# Reviewing a helical minibinder against a cupin domain-containing protein

The site on this bacterial cupin domain-containing protein poses a problem of mixed charge. Arginines and glutamates lie side by side with little hydrophobic surface between them, so a binder side chain that reaches for one charge often meets the other. The starting design is a 63-residue minibinder that presents two helices to this surface.

Target sequence: MRKVDVLAAFERITEPWDPRVAAQLNGQHVRLARLRGAFVWHRHEHEDELFYVVRGQLRIEFRDRSVELGENELLVVPRGVEHRPVAEPEALVMLFEPASTVNTGDVRNEHTVREPRRLDPEEGRQ

Starting design: SPEERARLRAEIRAQISGLYRAASAITKRARDEGRPVSPEEKREQERILREKDVHEAQLRALQ

Predicted structure:
Amino acid sequence: MRKVDVLAAFERITEPWDPRVAAQLNGQHVRLARLRGAFVWHRHEHEDELFYVVRGQLRIEFRDRSVELGENELLVVPRGVEHRPVAEPEALVMLFEPASTVNTGDVRNEHTVREPRRLDPEEGRQ
Amino acid sequence: SPEERARLRAEIRAQISGLYRAASAITKRARDEGRPVSPEEKREQERILREKDVHEAQLRALQ
Repeated sequence: MRKVDVLAAFERITEPWDPRVAAQLNGQHVRLARLRGAFVWHRHEHEDELFYVVRGQLRIEFRDRSVELGENELLVVPRGVEHRPVAEPEALVMLFEPASTVNTGDVRNEHTVREPRRLDPEEGRQ
Repeated sequence: SPEERARLRAEIRAQISGLYRAASAITKRARDEGRPVSPEEKREQERILREKDVHEAQLRALQ
């Protein structure tokens, strides 16, 4: 069992849209991702997805409304709900979701990450 | 010394956090005023992000 310093871990996640697995529990991942700009409209048919903002500002757009998330705020997007995260200019985000979750959901594009790399615990420590 | 390195890392991290908050404040202000972020405000956010990237690189070099 190892402690993860979340802010220190982000020091090694330099590319946007490149989620890393920081921890695993109960068949789920805690993922860390640098978000920059607007993502694609997508949905996750079988996965609820939690967004927690560690730094920056994130807007989660839905077709009929949007939700603004600032530092230390979170939102669960239920399965089947189409959404688009927008970070302007950048947000450091922690995700909590089943290990099966593909970040672009029902869409495939240049940002699609099917099997995110694990965060090296020793590289994320202080 | 290890203590000096830890103090410098903490200082750089505080600067990075402040830069994120400064960029977020620009977005929040525009939204509170019911308007989009202006081109001038976007340029300022871009400057902030570049400064933040420099600090992140410095932090990585201090490992």

All structures and binding outcomes here are computational estimates, and none has been measured. Each mutation is made on the baseline, the best design up to that round.

## Round 1: Y20K

As a variant of the baseline, Y20K is predicted to be a far weaker binder. On binder helix 1, Tyr20 hydrogen-bonds to target Arg34 and Glu90 and lies against Arg55, Gly56, Glu90 and Leu92. Lysine gives up the ring and would bring positive charge near those arginines. The variant cannot be placed reliably and is dropped.

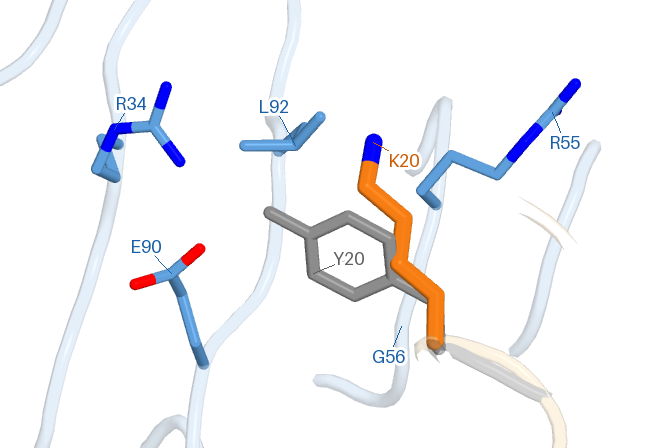
Y20K laid onto the earlier pose, with the old side chain gray, the new one orange and target Arg34, Arg55 and Glu90 blue. Each close-up shows one of several predicted models, with close polar atoms joined by dashes; the text goes by what most predictions agree on, which may be fewer bonds.

## Round 2: L49D

In silico, the L49D variant's affinity declines. On binder helix 2, Leu49 rests against target Arg36 and Glu90. With aspartate the binder docks differently, and the new residue meets target Trp41 and Arg84, close to the like-charged Glu61. A carboxylate probably suits the original packing site poorly, and leucine stays.

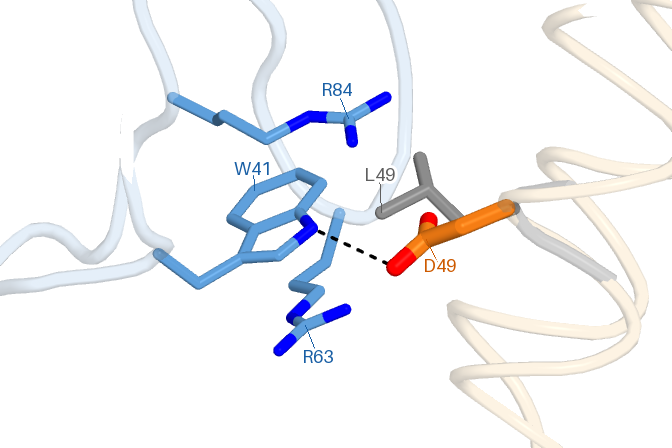
L49D with the old binder laid onto the new pose, near target Trp41, Arg63 and Arg84.

## Round 3: R31K

The R31K variant is expected to bind on par with the baseline. Arg31, on binder helix 1, forms a salt bridge with target Glu68, whereas lysine keeps only the packing. A new salt bridge from binder Arg13 to target Asp5 may offset that loss. The mutation is not adopted.

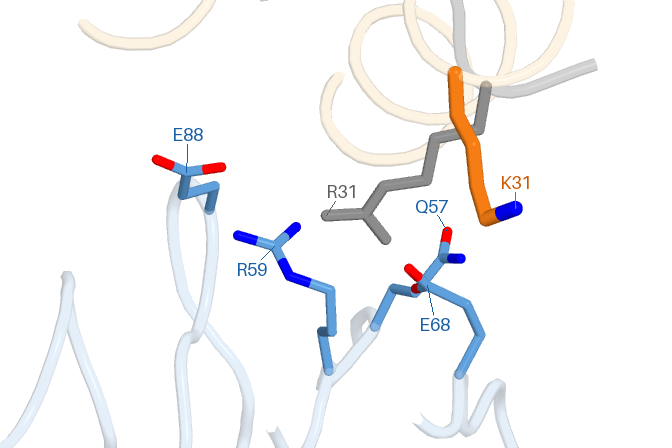
R31K beside target Arg59, Glu68 and Glu88.

## Round 4: D53W

What D53W does is reduce predicted binding. Asp53, on binder helix 2, sits near the like charge of target Glu90, while tryptophan removes that repulsion and leans on target Arg36. The exchange looks favorable, so the contacts do not explain the decline. Aspartate remains.

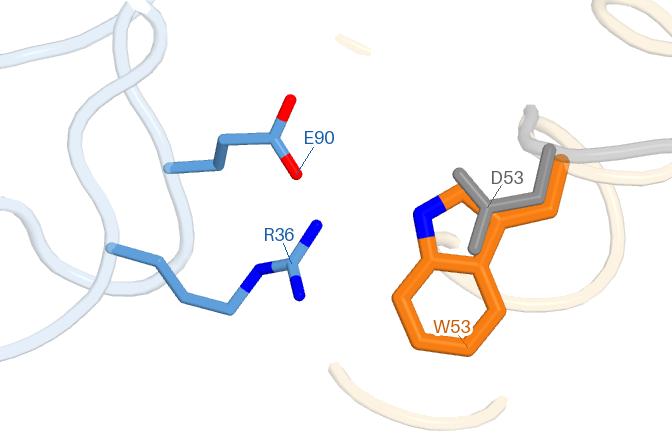
D53W beside target Arg36 and Glu90.

## Round 5: Y20G

Y20G makes a much weaker binder in the model and is discarded. Glycine strips binder position 20 of the side chain that packs and hydrogen-bonds around target Glu90, and it may also loosen the helix. No dependable binding arrangement emerges.

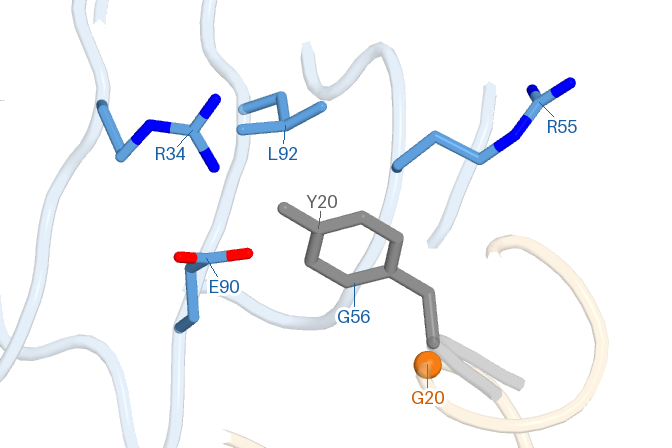
Y20G among target Arg34, Arg55, Gly56, Glu90 and Leu92.

## Round 6: K52R

Computed affinity improves with K52R, which becomes the baseline. On binder helix 2, either residue forms a salt bridge with target Glu90 while lying near Arg34 and Arg36.

The differences appear elsewhere. Binder Arg13 gains target Asp5 and Leu7, binder Arg60 hydrogen-bonds to the backbone of target Glu11, and binder Asp53 and Glu56 no longer crowd the charge of Glu90. Binder Arg21 likewise clears target Arg55. Arginine's longer reach may let both helices settle more favorably.

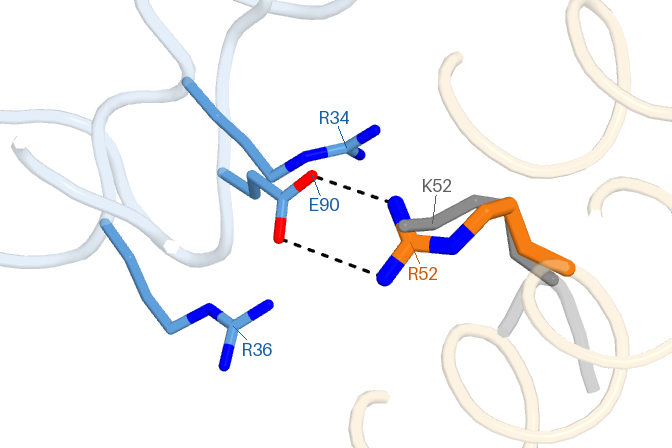
K52R beside target Arg34, Arg36 and Glu90.

## Round 7: L59K

The L59K variant is expected to bind far more weakly and is rejected. Leu59, late in binder helix 2, rests on target Glu11, and lysine adds a salt bridge to it. However, binder Arg13 loses its own bridge to Glu11, and binder Arg60 loses its backbone hydrogen bond there. Lysine seems to compete for a glutamate that already has partners.

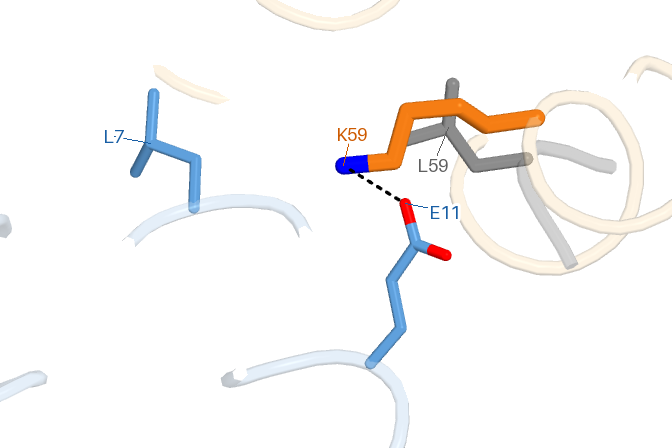
L59K beside target Leu7 and Glu11.

## Round 8: R5K

R5K essentially leaves predicted binding as it was. Neither residue makes a lasting target contact from this early position in binder helix 1, and the charge is conserved. The baseline stands.

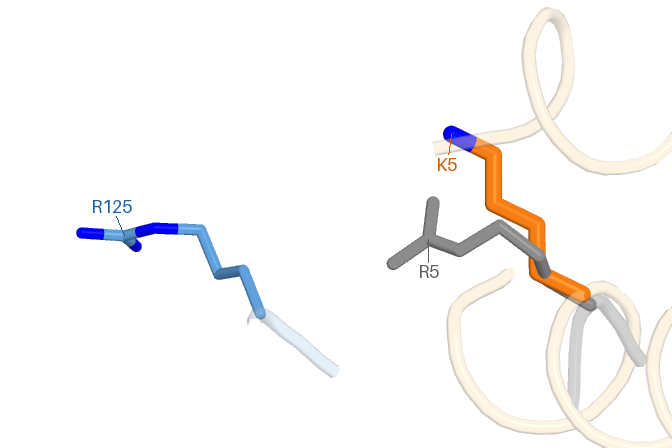
R5K with target Arg125.

## Round 9: L49V

Relative to the baseline, L49V is modelled as a weaker binder. Binder Leu49 now rests on target Pro89, as does valine. Among several shifts elsewhere, binder Tyr20 loses its packing with target Gly56, and binder Arg60 with target Glu11. Since aspartate also fares worse, leucine's length and nonpolar shape probably both matter, and it is retained.

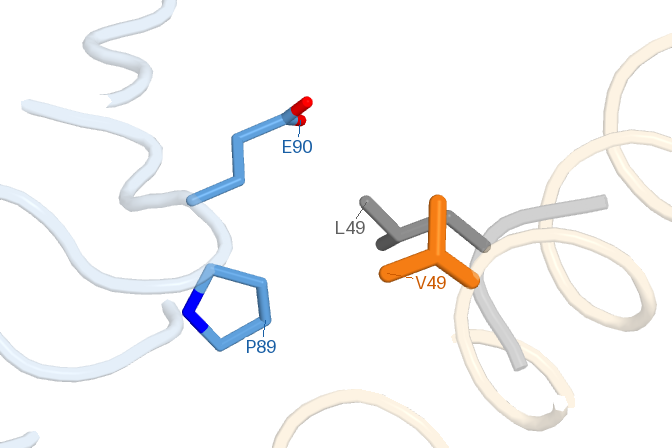
L49V beside target Pro89 and Glu90.

## Round 10: Q45Y

In silico, affinity falls sharply with Q45Y. On binder helix 2, both glutamine and tyrosine touch target Pro89. The variant, however, loses the hydrogen bond from binder Tyr20 to target Arg34, the bridge from binder Arg13 to target Asp5, and the packing of binder Ser17 against target Arg55. The bulky ring may push the binder out of alignment, and it is not kept.

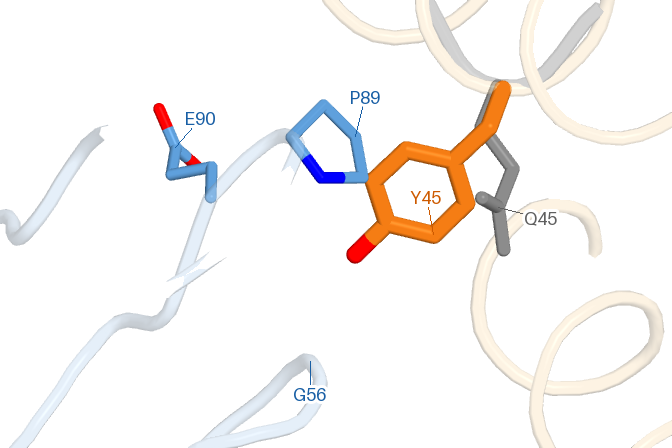
Q45Y with the old binder laid onto the new pose, near target Gly56, Pro89 and Glu90.

## Round 11: Y20S

Much weaker binding is predicted for Y20S, which is set aside. Serine retains a hydroxyl but is presumably too short to reach target Arg34 and Glu90, and the binder finds no convincing placement. Together with lysine and glycine, this suggests that the site needs tyrosine's ring and reach, although the hydroxyl's own contribution is untested.

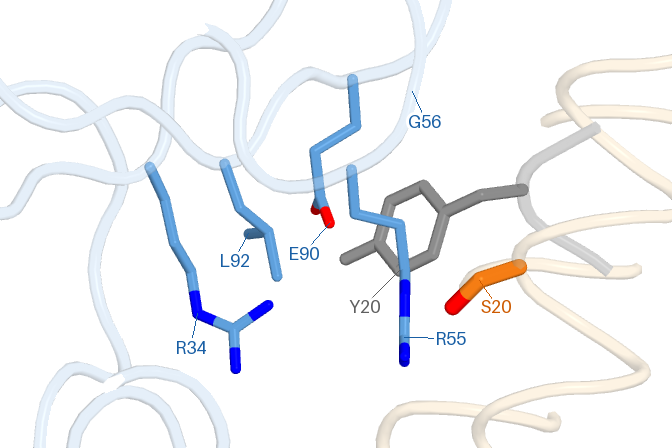
Y20S among target Arg34, Arg55, Gly56, Glu90 and Leu92.

## Round 12: Q63M

Q63M does little to computed binding. The binder's terminal Gln63 hydrogen-bonds to target Glu11, whereas methionine finds no stable partner, and binder Arg60 also lets go of Glu11. These contacts appear dispensable in this baseline, which is unchanged.

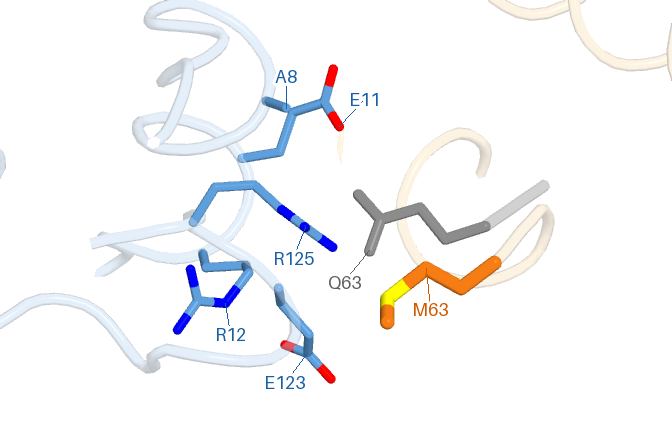
Q63M near target Ala8, Glu11 and Arg12.

## Round 13: S24A

As a variant of the baseline, S24A is predicted to be about equally effective. Ser24, on binder helix 1, only grazes target Gly56, Gln57 and Pro89, and alanine still brushes the first two. The hydroxyl seems to add little, but with no gain from replacing it, serine stays.

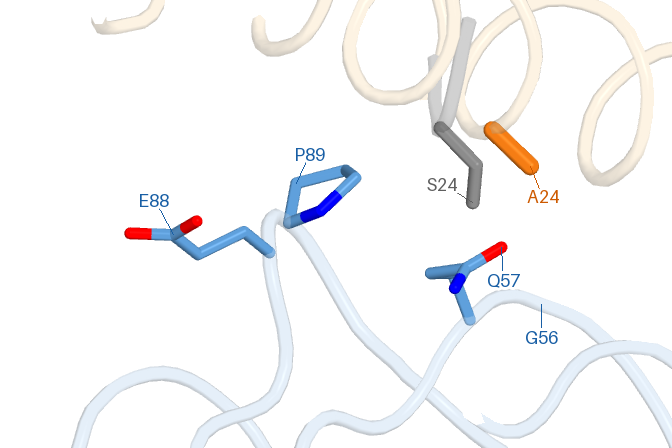
S24A near target Gly56, Gln57 and Pro89.

## Round 14: R31Y

Modelled affinity rises with R31Y, and the mutation is carried forward. Binder Arg31 pairs with target Glu68 but also sits near the positive Arg59. Tyrosine lies against both and hydrogen-bonds to target Arg59 and Glu88. A neutral, polar ring plausibly suits this mixed patch, even though the salt bridge goes and binder Asp32 now approaches the like-charged Glu68.

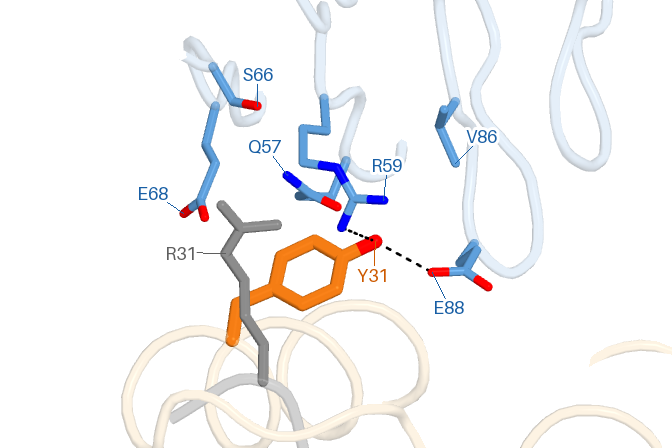
R31Y among target Arg59, Glu68 and Glu88.

## Round 15: R13K

The R13K variant is expected to show far weaker binding. From binder helix 1, Arg13 bridges target Asp5 and Glu11 and rests on Leu7, while lysine only skims Glu11. Charge alone appears insufficient, probably because spanning both acids takes the broad guanidinium group. Arginine is kept.

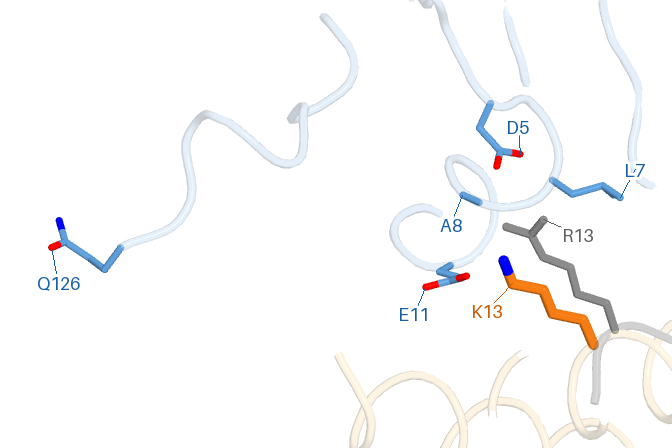
R13K beside target Asp5, Leu7 and Glu11.

## Round 16: E40A

E40A leaves modelled binding about where it was. Neither residue engages the target from this position on binder helix 2, and the loss of a hydrogen bond from binder Gln63 to target Arg12 carries no evident cost. The baseline holds.

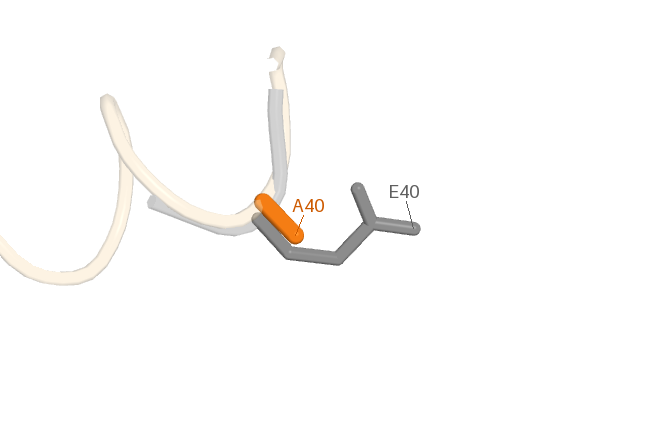
E40A, with no target residue close enough to be drawn.

## Round 17: Q45F

Q45F is predicted to be a far weaker binder and is dropped. Binder Gln45 sits against target Pro89, but with phenylalanine no reliable complex is obtained. Tyrosine also does badly here, which points to aromatic bulk or the loss of the amide as the likely problem.

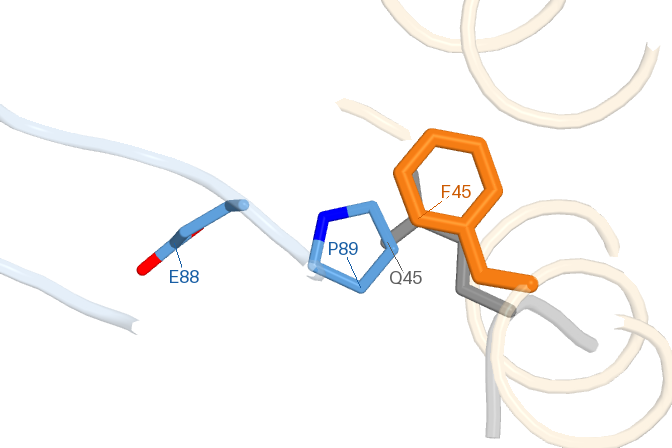
Q45F beside target Glu88 and Pro89.

## Round 18: L59A

In silico, L59A improves affinity and joins the baseline. Alanine still touches target Glu11. Binder Arg60 gains packing with target Arg12 and binder Gln63 hydrogen-bonds to the backbone of target Ala8, although binder Arg9 loses its bridge to Glu11. A small, neutral residue may let the helix end approach without the competition that lysine seems to bring.

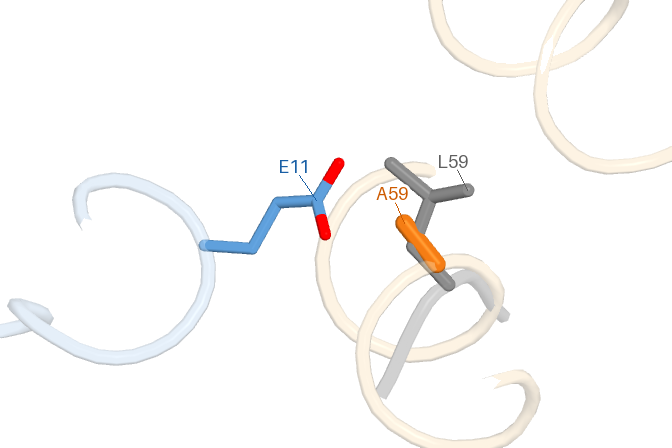
L59A beside target Glu11.

## Round 19: Y31R

The Y31R reversion is expected to bind on par with the baseline. Arginine at binder position 31 restores the salt bridge to target Glu68 and the repulsion with Arg59, and gives up tyrosine's hydrogen bonds. Tyrosine stays, but its earlier advantage is not seen alongside binder Ala59, and the contacts do not say why.

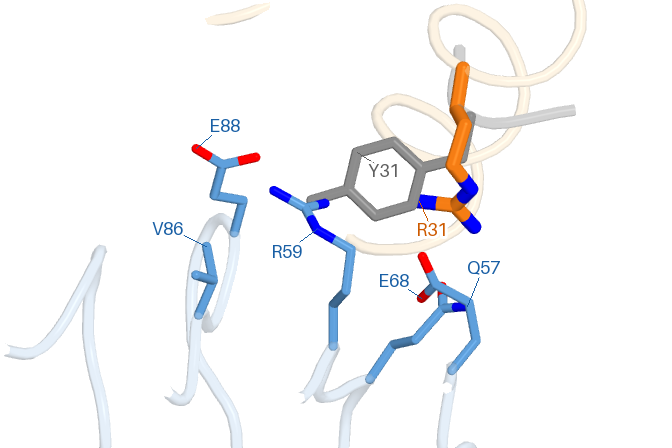
Y31R among target Arg59, Glu68 and Glu88.

## The resulting design

The best design is R31Y/K52R/L59A, which is predicted to bind far better than the start, through a confidently modelled interface.

Final sequence: SPEERARLRAEIRAQISGLYRAASAITKRAYDEGRPVSPEEKREQERILRERDVHEAQARALQ

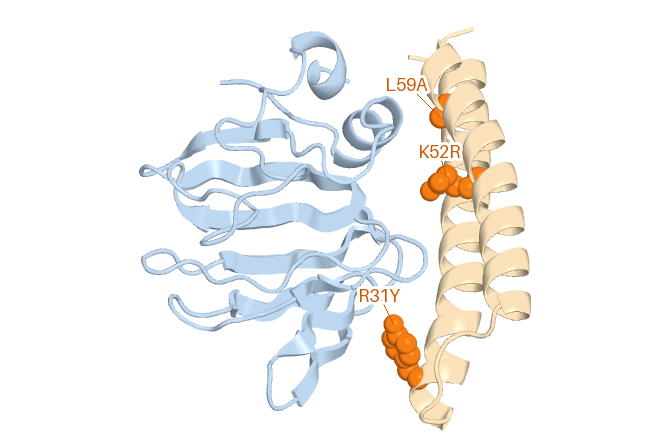
The final complex, with the target pale blue, the binder pale orange and the R31Y/K52R/L59A side chains as orange spheres.

## What this target wants from a binder

The predictions favor two anchors on binder helix 1: Tyr20, set among target Arg34, Arg55, Glu90 and Leu92, and Arg13, spanning target Asp5 and Glu11. Binder position 31 is more permissive, with tyrosine matching or beating arginine depending on the background.

On binder helix 2, they favor Gln45 and Leu49 against target Pro89, arginine at 52 to pair with target Glu90, and a small, neutral residue at 59 beside target Glu11. Binder positions 5, 24, 40 and 63 tolerate the substitutions tried.

The changes to avoid in the binder are removing the ring at 20, lysine at 13 or 59, aromatics at 45, shorter or acidic residues at 49, and tryptophan at 53. On this crowded, charged surface, a new contact is best judged together with the existing ones it displaces.